# Nanobody substitutions against a Streptomyces acyl carrier protein

A single aspartate stood out at the binding site on this Streptomyces acyl carrier protein, among largely nonpolar helix and loop residues. All structures and effects on binding described here were computed with a model, and none was measured.

Target sequence: MGGRTYMEREEVLGRLQQLCATVLSVPEAAVVPQARLAADLGADSLDFVELEVAVQDTFGVAVDGDERWRKASTVAEVADLLAESEASVGAADVVG

Starting nanobody: EVQLVESGGGLVQAGGSLRLSCVASGITVSESNLAWYRQPPGNERDWVATILGDYTNYADSVKGRFTVSRDNAKNTLYLQMNSLEPEDTATYYCWDVANKIWGQGTLVTVSS

Modelled complex:
Amino acid sequence: MGGRTYMEREEVLGRLQQLCATVLSVPEAAVVPQARLAADLGADSLDFVELEVAVQDTFGVAVDGDERWRKASTVAEVADLLAESEASVGAADVVG
Amino acid sequence: EVQLVESGGGLVQAGGSLRLSCVASGITVSESNLAWYRQPPGNERDWVATILGDYTNYADSVKGRFTVSRDNAKNTLYLQMNSLEPEDTATYYCWDVANKIWGQGTLVTVSS
């Protein structure tokens, strides 16, 4: 059940797919959950930096320097990390 | 060196069908994130379809009419186009998403 106070994992995934499409200059439909950011979408080191900024702006989660973020290989894995990060930041920042 | 070569384009009447082929070298089609794009005359390239593993997706304008598939033995990606409309007239390109490599394109002309 989605007992967390932020976004559901599915919503996080959808927003992440849009960000990846924009940053990587690929159609959103090519940003499938199992696509690997580097191997399947062609993300390079500059793209990862740009994605980190876009993610922080969109989700309010600081991913700067997080080794798990850099080692997450697929869109789905990044979405899972973002959903976990929002939960660990705390619900007090979310005001209805 | 990655190379993609499209073929199968031609002139077809509205309502007709064509199958496009994209023969790849330098990559393994079954393991690659591949897409079809098309460029109508005088317009930008538009995304048509994507395939990665078992996942496929299509632009709304072609859903139900176009199907992507692969022949792994021939290292070839296909685009089956049915119920063609004049608006489908374009040069069709195969694209390797990760490597950012385009084929040369194949022209499809749909006459009414």

Residues are numbered sequentially along each chain, without an antibody scheme. The aspartate, target D40, was contacted by binder N33 in CDR1, L52 in CDR2 and A98 in CDR3. Binder L52 and Y55 covered the target's V32–A35 loop, W95 and V97 met target V26, and framework residues Y37 and W47 lay against target P27. All substitutions were made in the binder, and each round was compared with the best design so far, called the reference.

## The surface around target D40 and V26

In round 1, N33I/L52W/Y55F/A98N sent computed binding sharply down. Binder N33 had formed backbone hydrogen bonds with target A30 and D40, which an isoleucine side chain cannot make, and tryptophan added bulk where L52 had met target V32, A35 and D40. The variant could not be placed reliably on the target, so these causes remained conjectural.

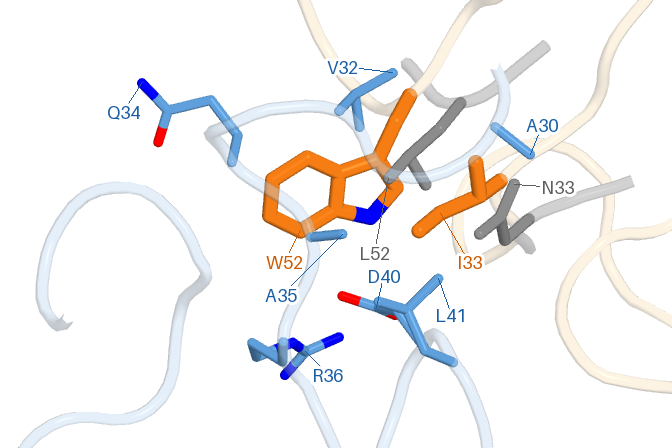
L52W and N33I near target A30, V32, A35 and D40, with old side chains gray, new ones orange and target residues blue. Only one of the repeated predictions is pictured each time, with dashes for its possible hydrogen bonds; the text counts only contacts that most of the models share.

Round 2, E31Y/N33I/V97W/K100M, scored far below the reference. It removed the same polar group at position 33 and put a large ring where V97 had rested against target V26 and L41. Binder E31 and K100 had only grazed the target. With the new pose uncertain, no substitution could be singled out.

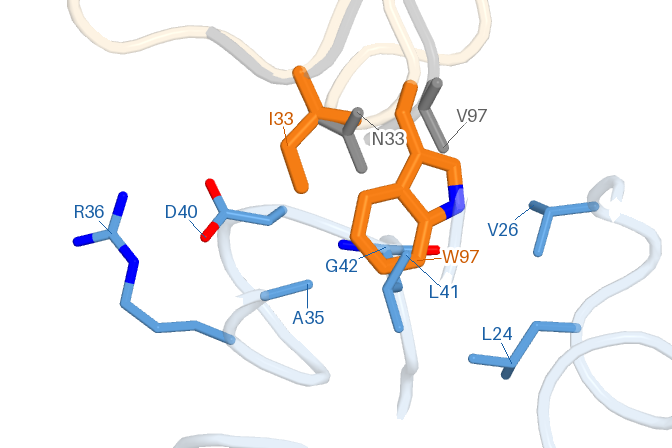
V97W and N33I, overlaid on the reference pose, near target V26, D40 and L41.

V97I alone was predicted to impair binding in round 3. Isoleucine kept the branched, nonpolar character that suited target V26 and L41 and added just one carbon. No dependable pose emerged, and the contacts did not explain the loss in this background.

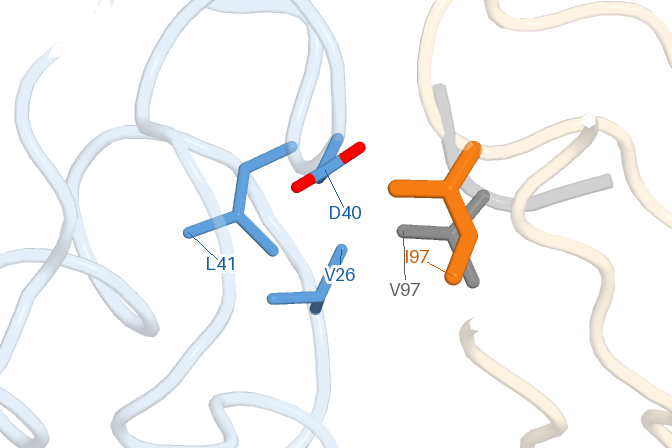
V97I beside target V26, D40 and L41.

## CDR2 and the target's A29–A35 stretch

The round 4 variant, T28I/E31T/G53L/Y55D, ranked lower than the reference. Binder T28 and G53 had made no lasting contact, whereas Y55 had covered target V32 and Q34. A short, charged aspartate was plausibly a poor partner for that valine, although the variant's position on the target was unresolved.

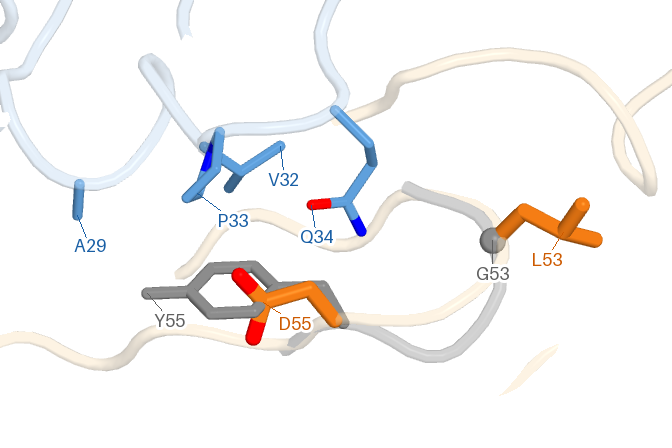
Y55D and G53L, overlaid on the reference pose, near target V32, P33 and Q34.

Computed binding fell steeply in round 5, with T50P/L52R/Y55F/V97E. Charges replaced the nonpolar side chains of L52 and V97, which had touched target V32, A35, V26 and L41. Burying charge there is likely to be costly, and proline may have distorted the strand at position 50. No trustworthy pose was available to test either idea.

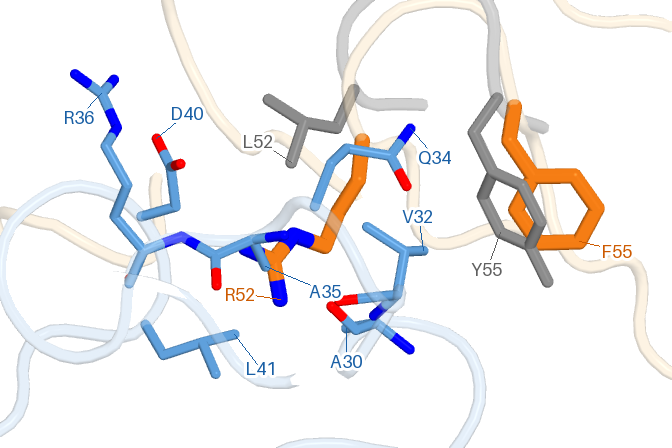
L52R and Y55F, overlaid on the reference pose, near target V32, Q34, A35 and D40.

T50F/L52D/Y55F/V97R, in round 6, was predicted to be severely damaging. Positions 52 and 97 now carried the opposite charges, and again the binding mode was unclear. The two rounds were consistent with a need for nonpolar residues there, but both also altered positions 50 and 55.

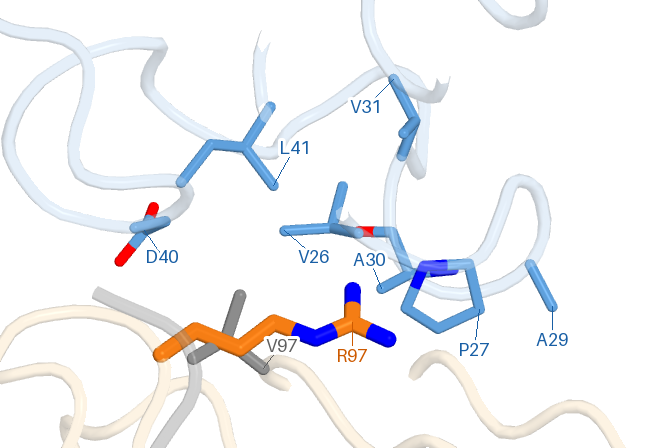
V97R, overlaid on the reference pose, near target V26, A30, D40 and L41.

Round 7 tested T50Y by itself, and it ranked far lower. Binder T50 had only brushed target A29 and A30. The variant had no well-defined pose, but the size of the loss suggested that this light contact marked a narrow space with no room for a tyrosine ring.

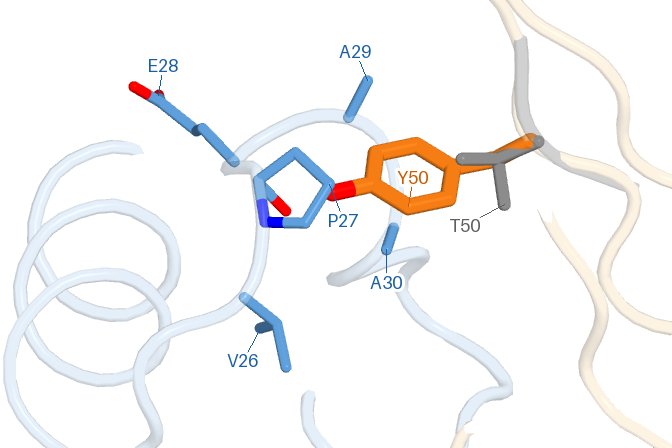
T50Y, overlaid on the reference pose, near target P27, A29 and A30.

In round 8, Y55F/V97L scored below the reference. Phenylalanine removed the hydroxyl from the ring facing target V32 and Q34, while leucine moved the branch point of the side chain facing V26 and L41. Both were chemically mild changes, and the uncertain pose offered no explanation.

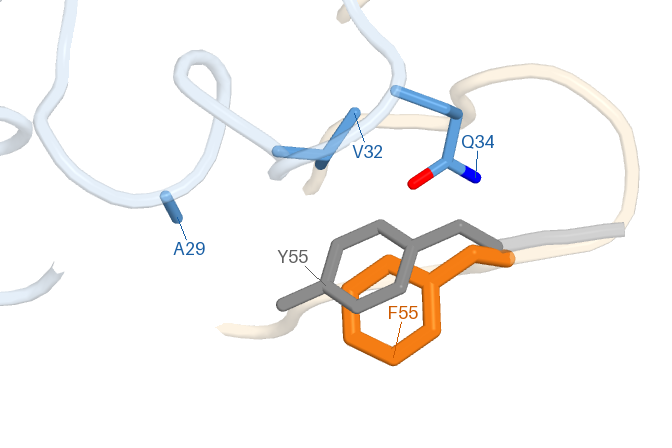
Y55F, overlaid on the reference pose, near target A29, V32 and Q34.

## The CDR3 edge beside target D40

A98L made computed binding go down in round 9. The methyl group of binder A98 had sat against target D40, and the leucine variant was not placed with any certainty. A longer nonpolar side chain may have crowded the aspartate or shielded its charge from water.

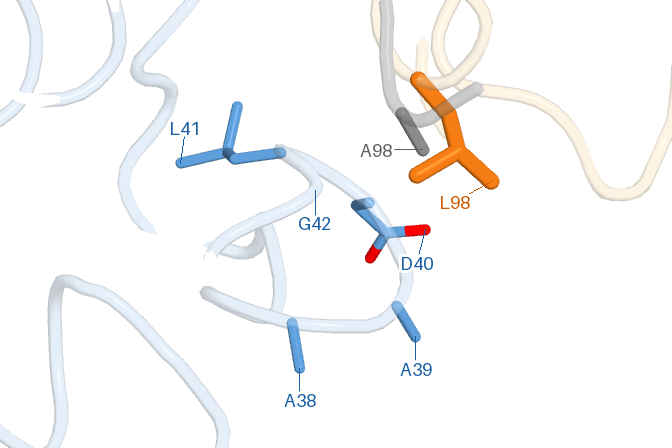
A98L beside target A39, D40 and L41.

A98Y, in round 10, also ranked lower. Tyrosine offered a hydroxyl that could in principle bond to target D40, but no reliable pose showed it doing so. The two single substitutions suggested that side chains projecting far from position 98 fitted poorly.

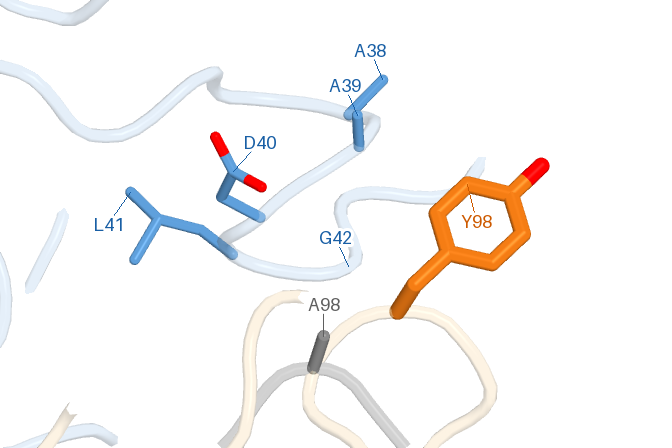
A98Y beside target A39, D40, L41 and G42.

## The CDR2 tip and the target's V32–R36 segment

Round 11, Y55I, was predicted to impair binding greatly. In this reference, with only glycine at position 53, the Y55 ring was the binder's main cover for target Q34 and also reached V32. A branched aliphatic residue probably could not supply that broad surface, though its own contacts could not be established.

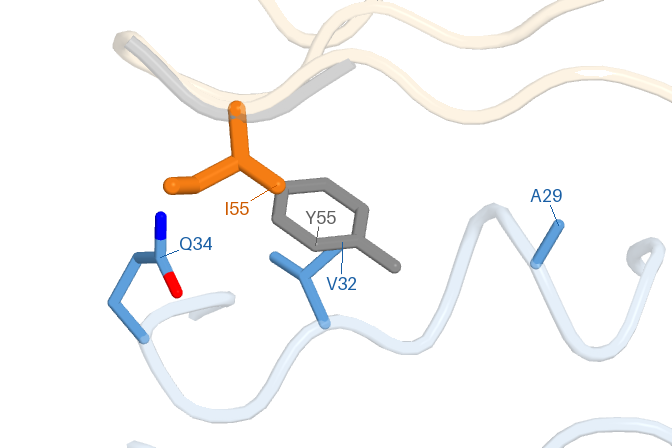
Y55I, overlaid on the reference pose, near target A29, V32 and Q34.

L52I/Y55F/V97F/A98L scored below the reference in round 12. All four positions stayed hydrophobic, but the side chains facing target V26, L41 and D40 from CDR3 grew larger. The pose was unreliable. Because A98L had lowered computed binding on its own, the result said little about the other substitutions.

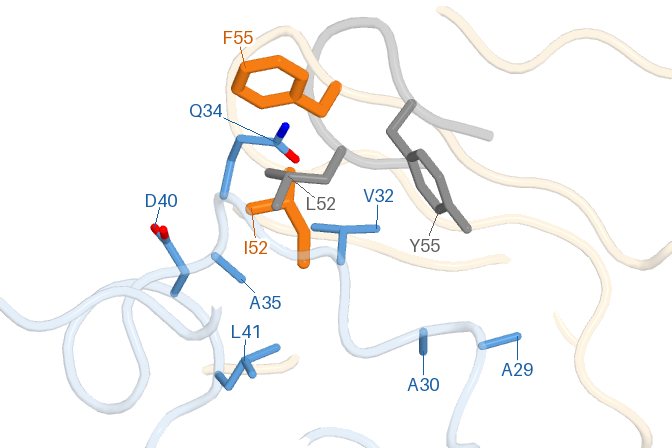
L52I and Y55F near target V32, Q34, A35 and D40.

With G53F/Y55F in round 13, computed binding went up, and the variant became the reference. Glycine 53 had made no steady contact, whereas the new ring lay against target R36, whose long, flat-ended side chain is a good partner for aromatics. Binder F55 kept the contact with target Q34 but lost that with V32. The added surface at position 53 was the likelier source of the gain, although neither substitution was tested alone.

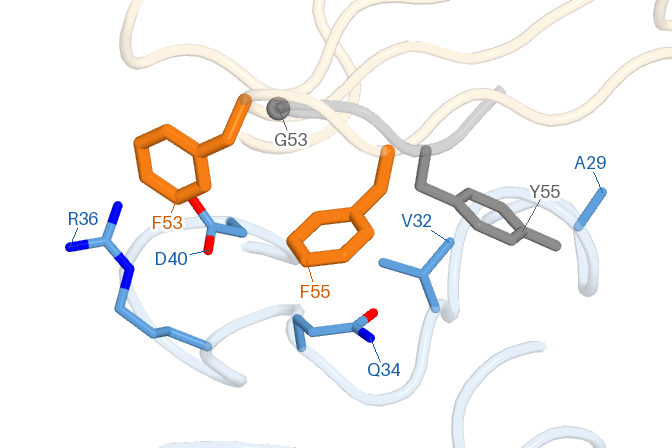
Y55F and G53F near target V32, Q34, R36 and D40.

Round 14, N33E/L52Y/F53H/F55R, ranked far lower than this new reference. Glutamate put a negative charge where N33 had hydrogen-bonded to the target, next to the acidic D40. Position 52 grew bulkier, and the phenyl rings at target R36 and Q34 gave way to more polar groups. Charge repulsion was a plausible contributor, but the complex was too poorly defined to confirm it.

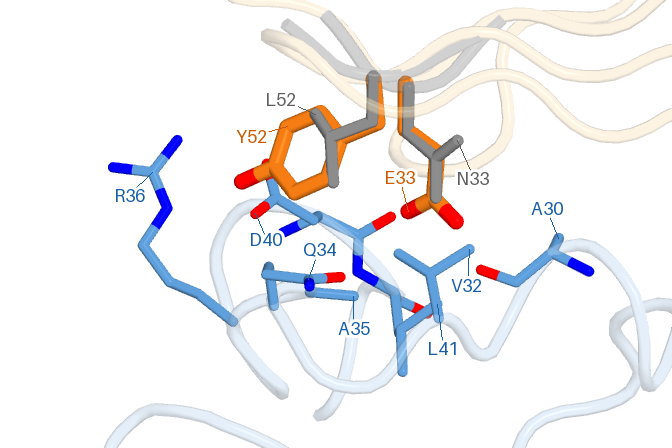
N33E and L52Y, overlaid on the reference pose, near target A30, V32, A35 and D40.

## CDR contacts from target A30 to L41

In round 15, N33H/T50R scored far below the reference and gave no credible pose. Histidine could still donate a hydrogen bond near target D40, but arginine was much longer than T50, which now rested against target A30. Given the result with T50Y, crowding at position 50 was the more likely cause.

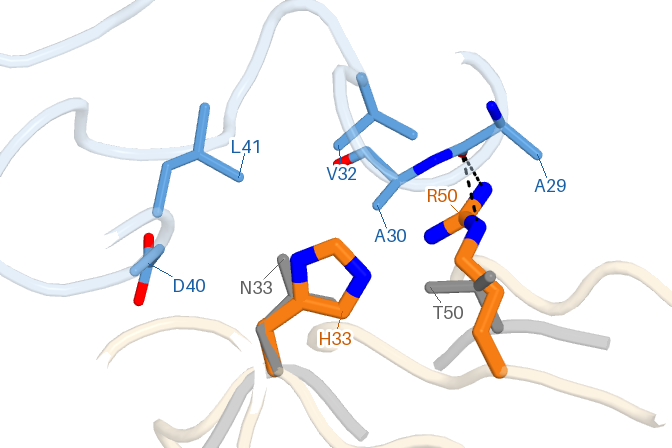
N33H and T50R near target A29, A30 and D40.

A98P was predicted to be advantageous in round 16 and was carried forward. Alanine had touched only target D40, whereas proline reached A39 and L41 as well. Its compact ring apparently added surface close to the backbone without projecting as leucine or tyrosine would, and it may also have stiffened CDR3.

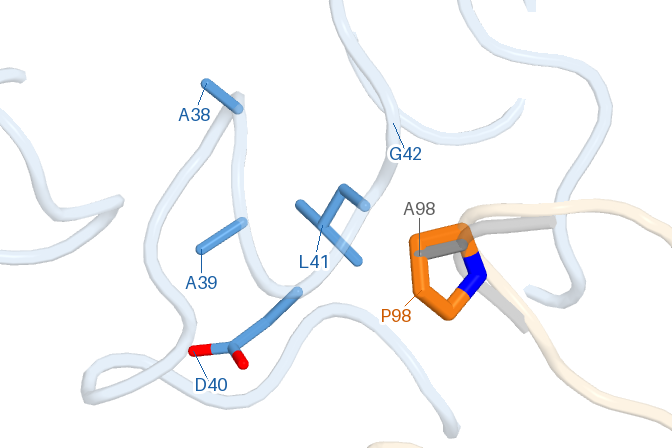
A98P beside target A39, D40 and L41.

Round 17, N33H/L52I/F55S/V97I, was predicted to improve binding and became the reference. Binder H33 hydrogen-bonded to target D40, replacing the backbone bonds made by N33. Position 52 shifted from target A35 and D40 to A30 and V32, and position 97 from V26 and A30 to L41. The small S55 gave up target Q34 and only skimmed V32, while binder F53 gained contacts with V32, Q34 and A35, apparently taking over the role of the ring at 55.

Binder T50 and N57 lost hydrogen bonds to the backbone of target A29, and W95 lost contact with target P27. N33H, L52I and V97I had each appeared in a lower-ranked variant, V97I on its own, so the gain seemed to depend on the combination and its background.

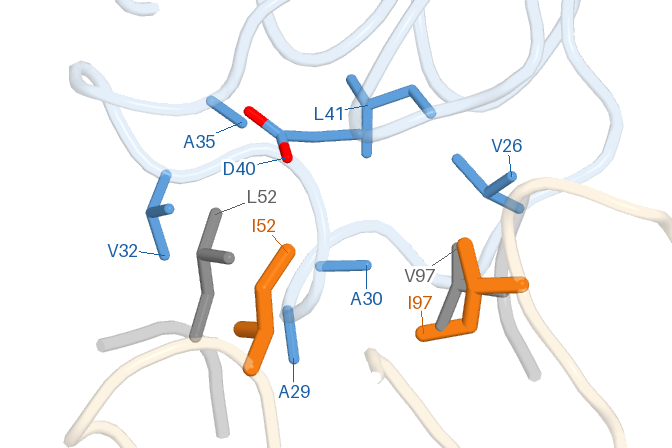
L52I and V97I near target V26, A30, V32 and L41.

## The whole interface

The round 17 design was the best overall. It carried N33H/L52I/G53F/Y55S/V97I/A98P relative to the start, ranked far higher than the starting nanobody and had a confidently predicted interface.

Final nanobody: EVQLVESGGGLVQAGGSLRLSCVASGITVSESHLAWYRQPPGNERDWVATIIFDSTNYADSVKGRFTVSRDNAKNTLYLQMNSLEPEDTATYYCWDIPNKIWGQGTLVTVSS

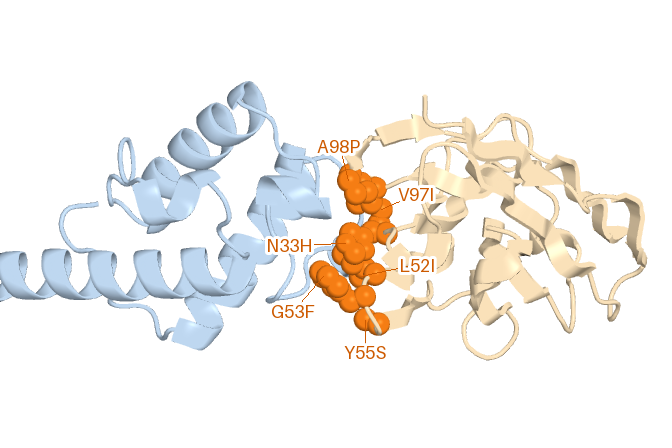
The final complex, with the target pale blue, the binder pale orange and side chains that differ from the start shown as orange spheres.

## What the predictions favor

At target D40, the predictions favored a hydrogen-bond donor at binder position 33, asparagine or finally histidine, together with a compact proline at 98. The target's V32–A35 loop was best covered by an aromatic ring, supplied in the end by F53, with serine at 55 accepted in that setting. Medium-sized aliphatic residues at 52 and 97 suited target A30, V32 and L41. Binder W47, T50, N57 and W95 completed the contact with target V26, P27, A29 and A30, and K100 hydrogen-bonded to the backbone of target L41.

The clearest changes to avoid, each tested alone, were tyrosine at 50, leucine or tyrosine at 98, and isoleucine at 55 while position 53 lacked a ring. Charges or large aromatics at 52 and 97, and isoleucine or glutamate at 33, also appeared disfavored, though only as parts of combinations.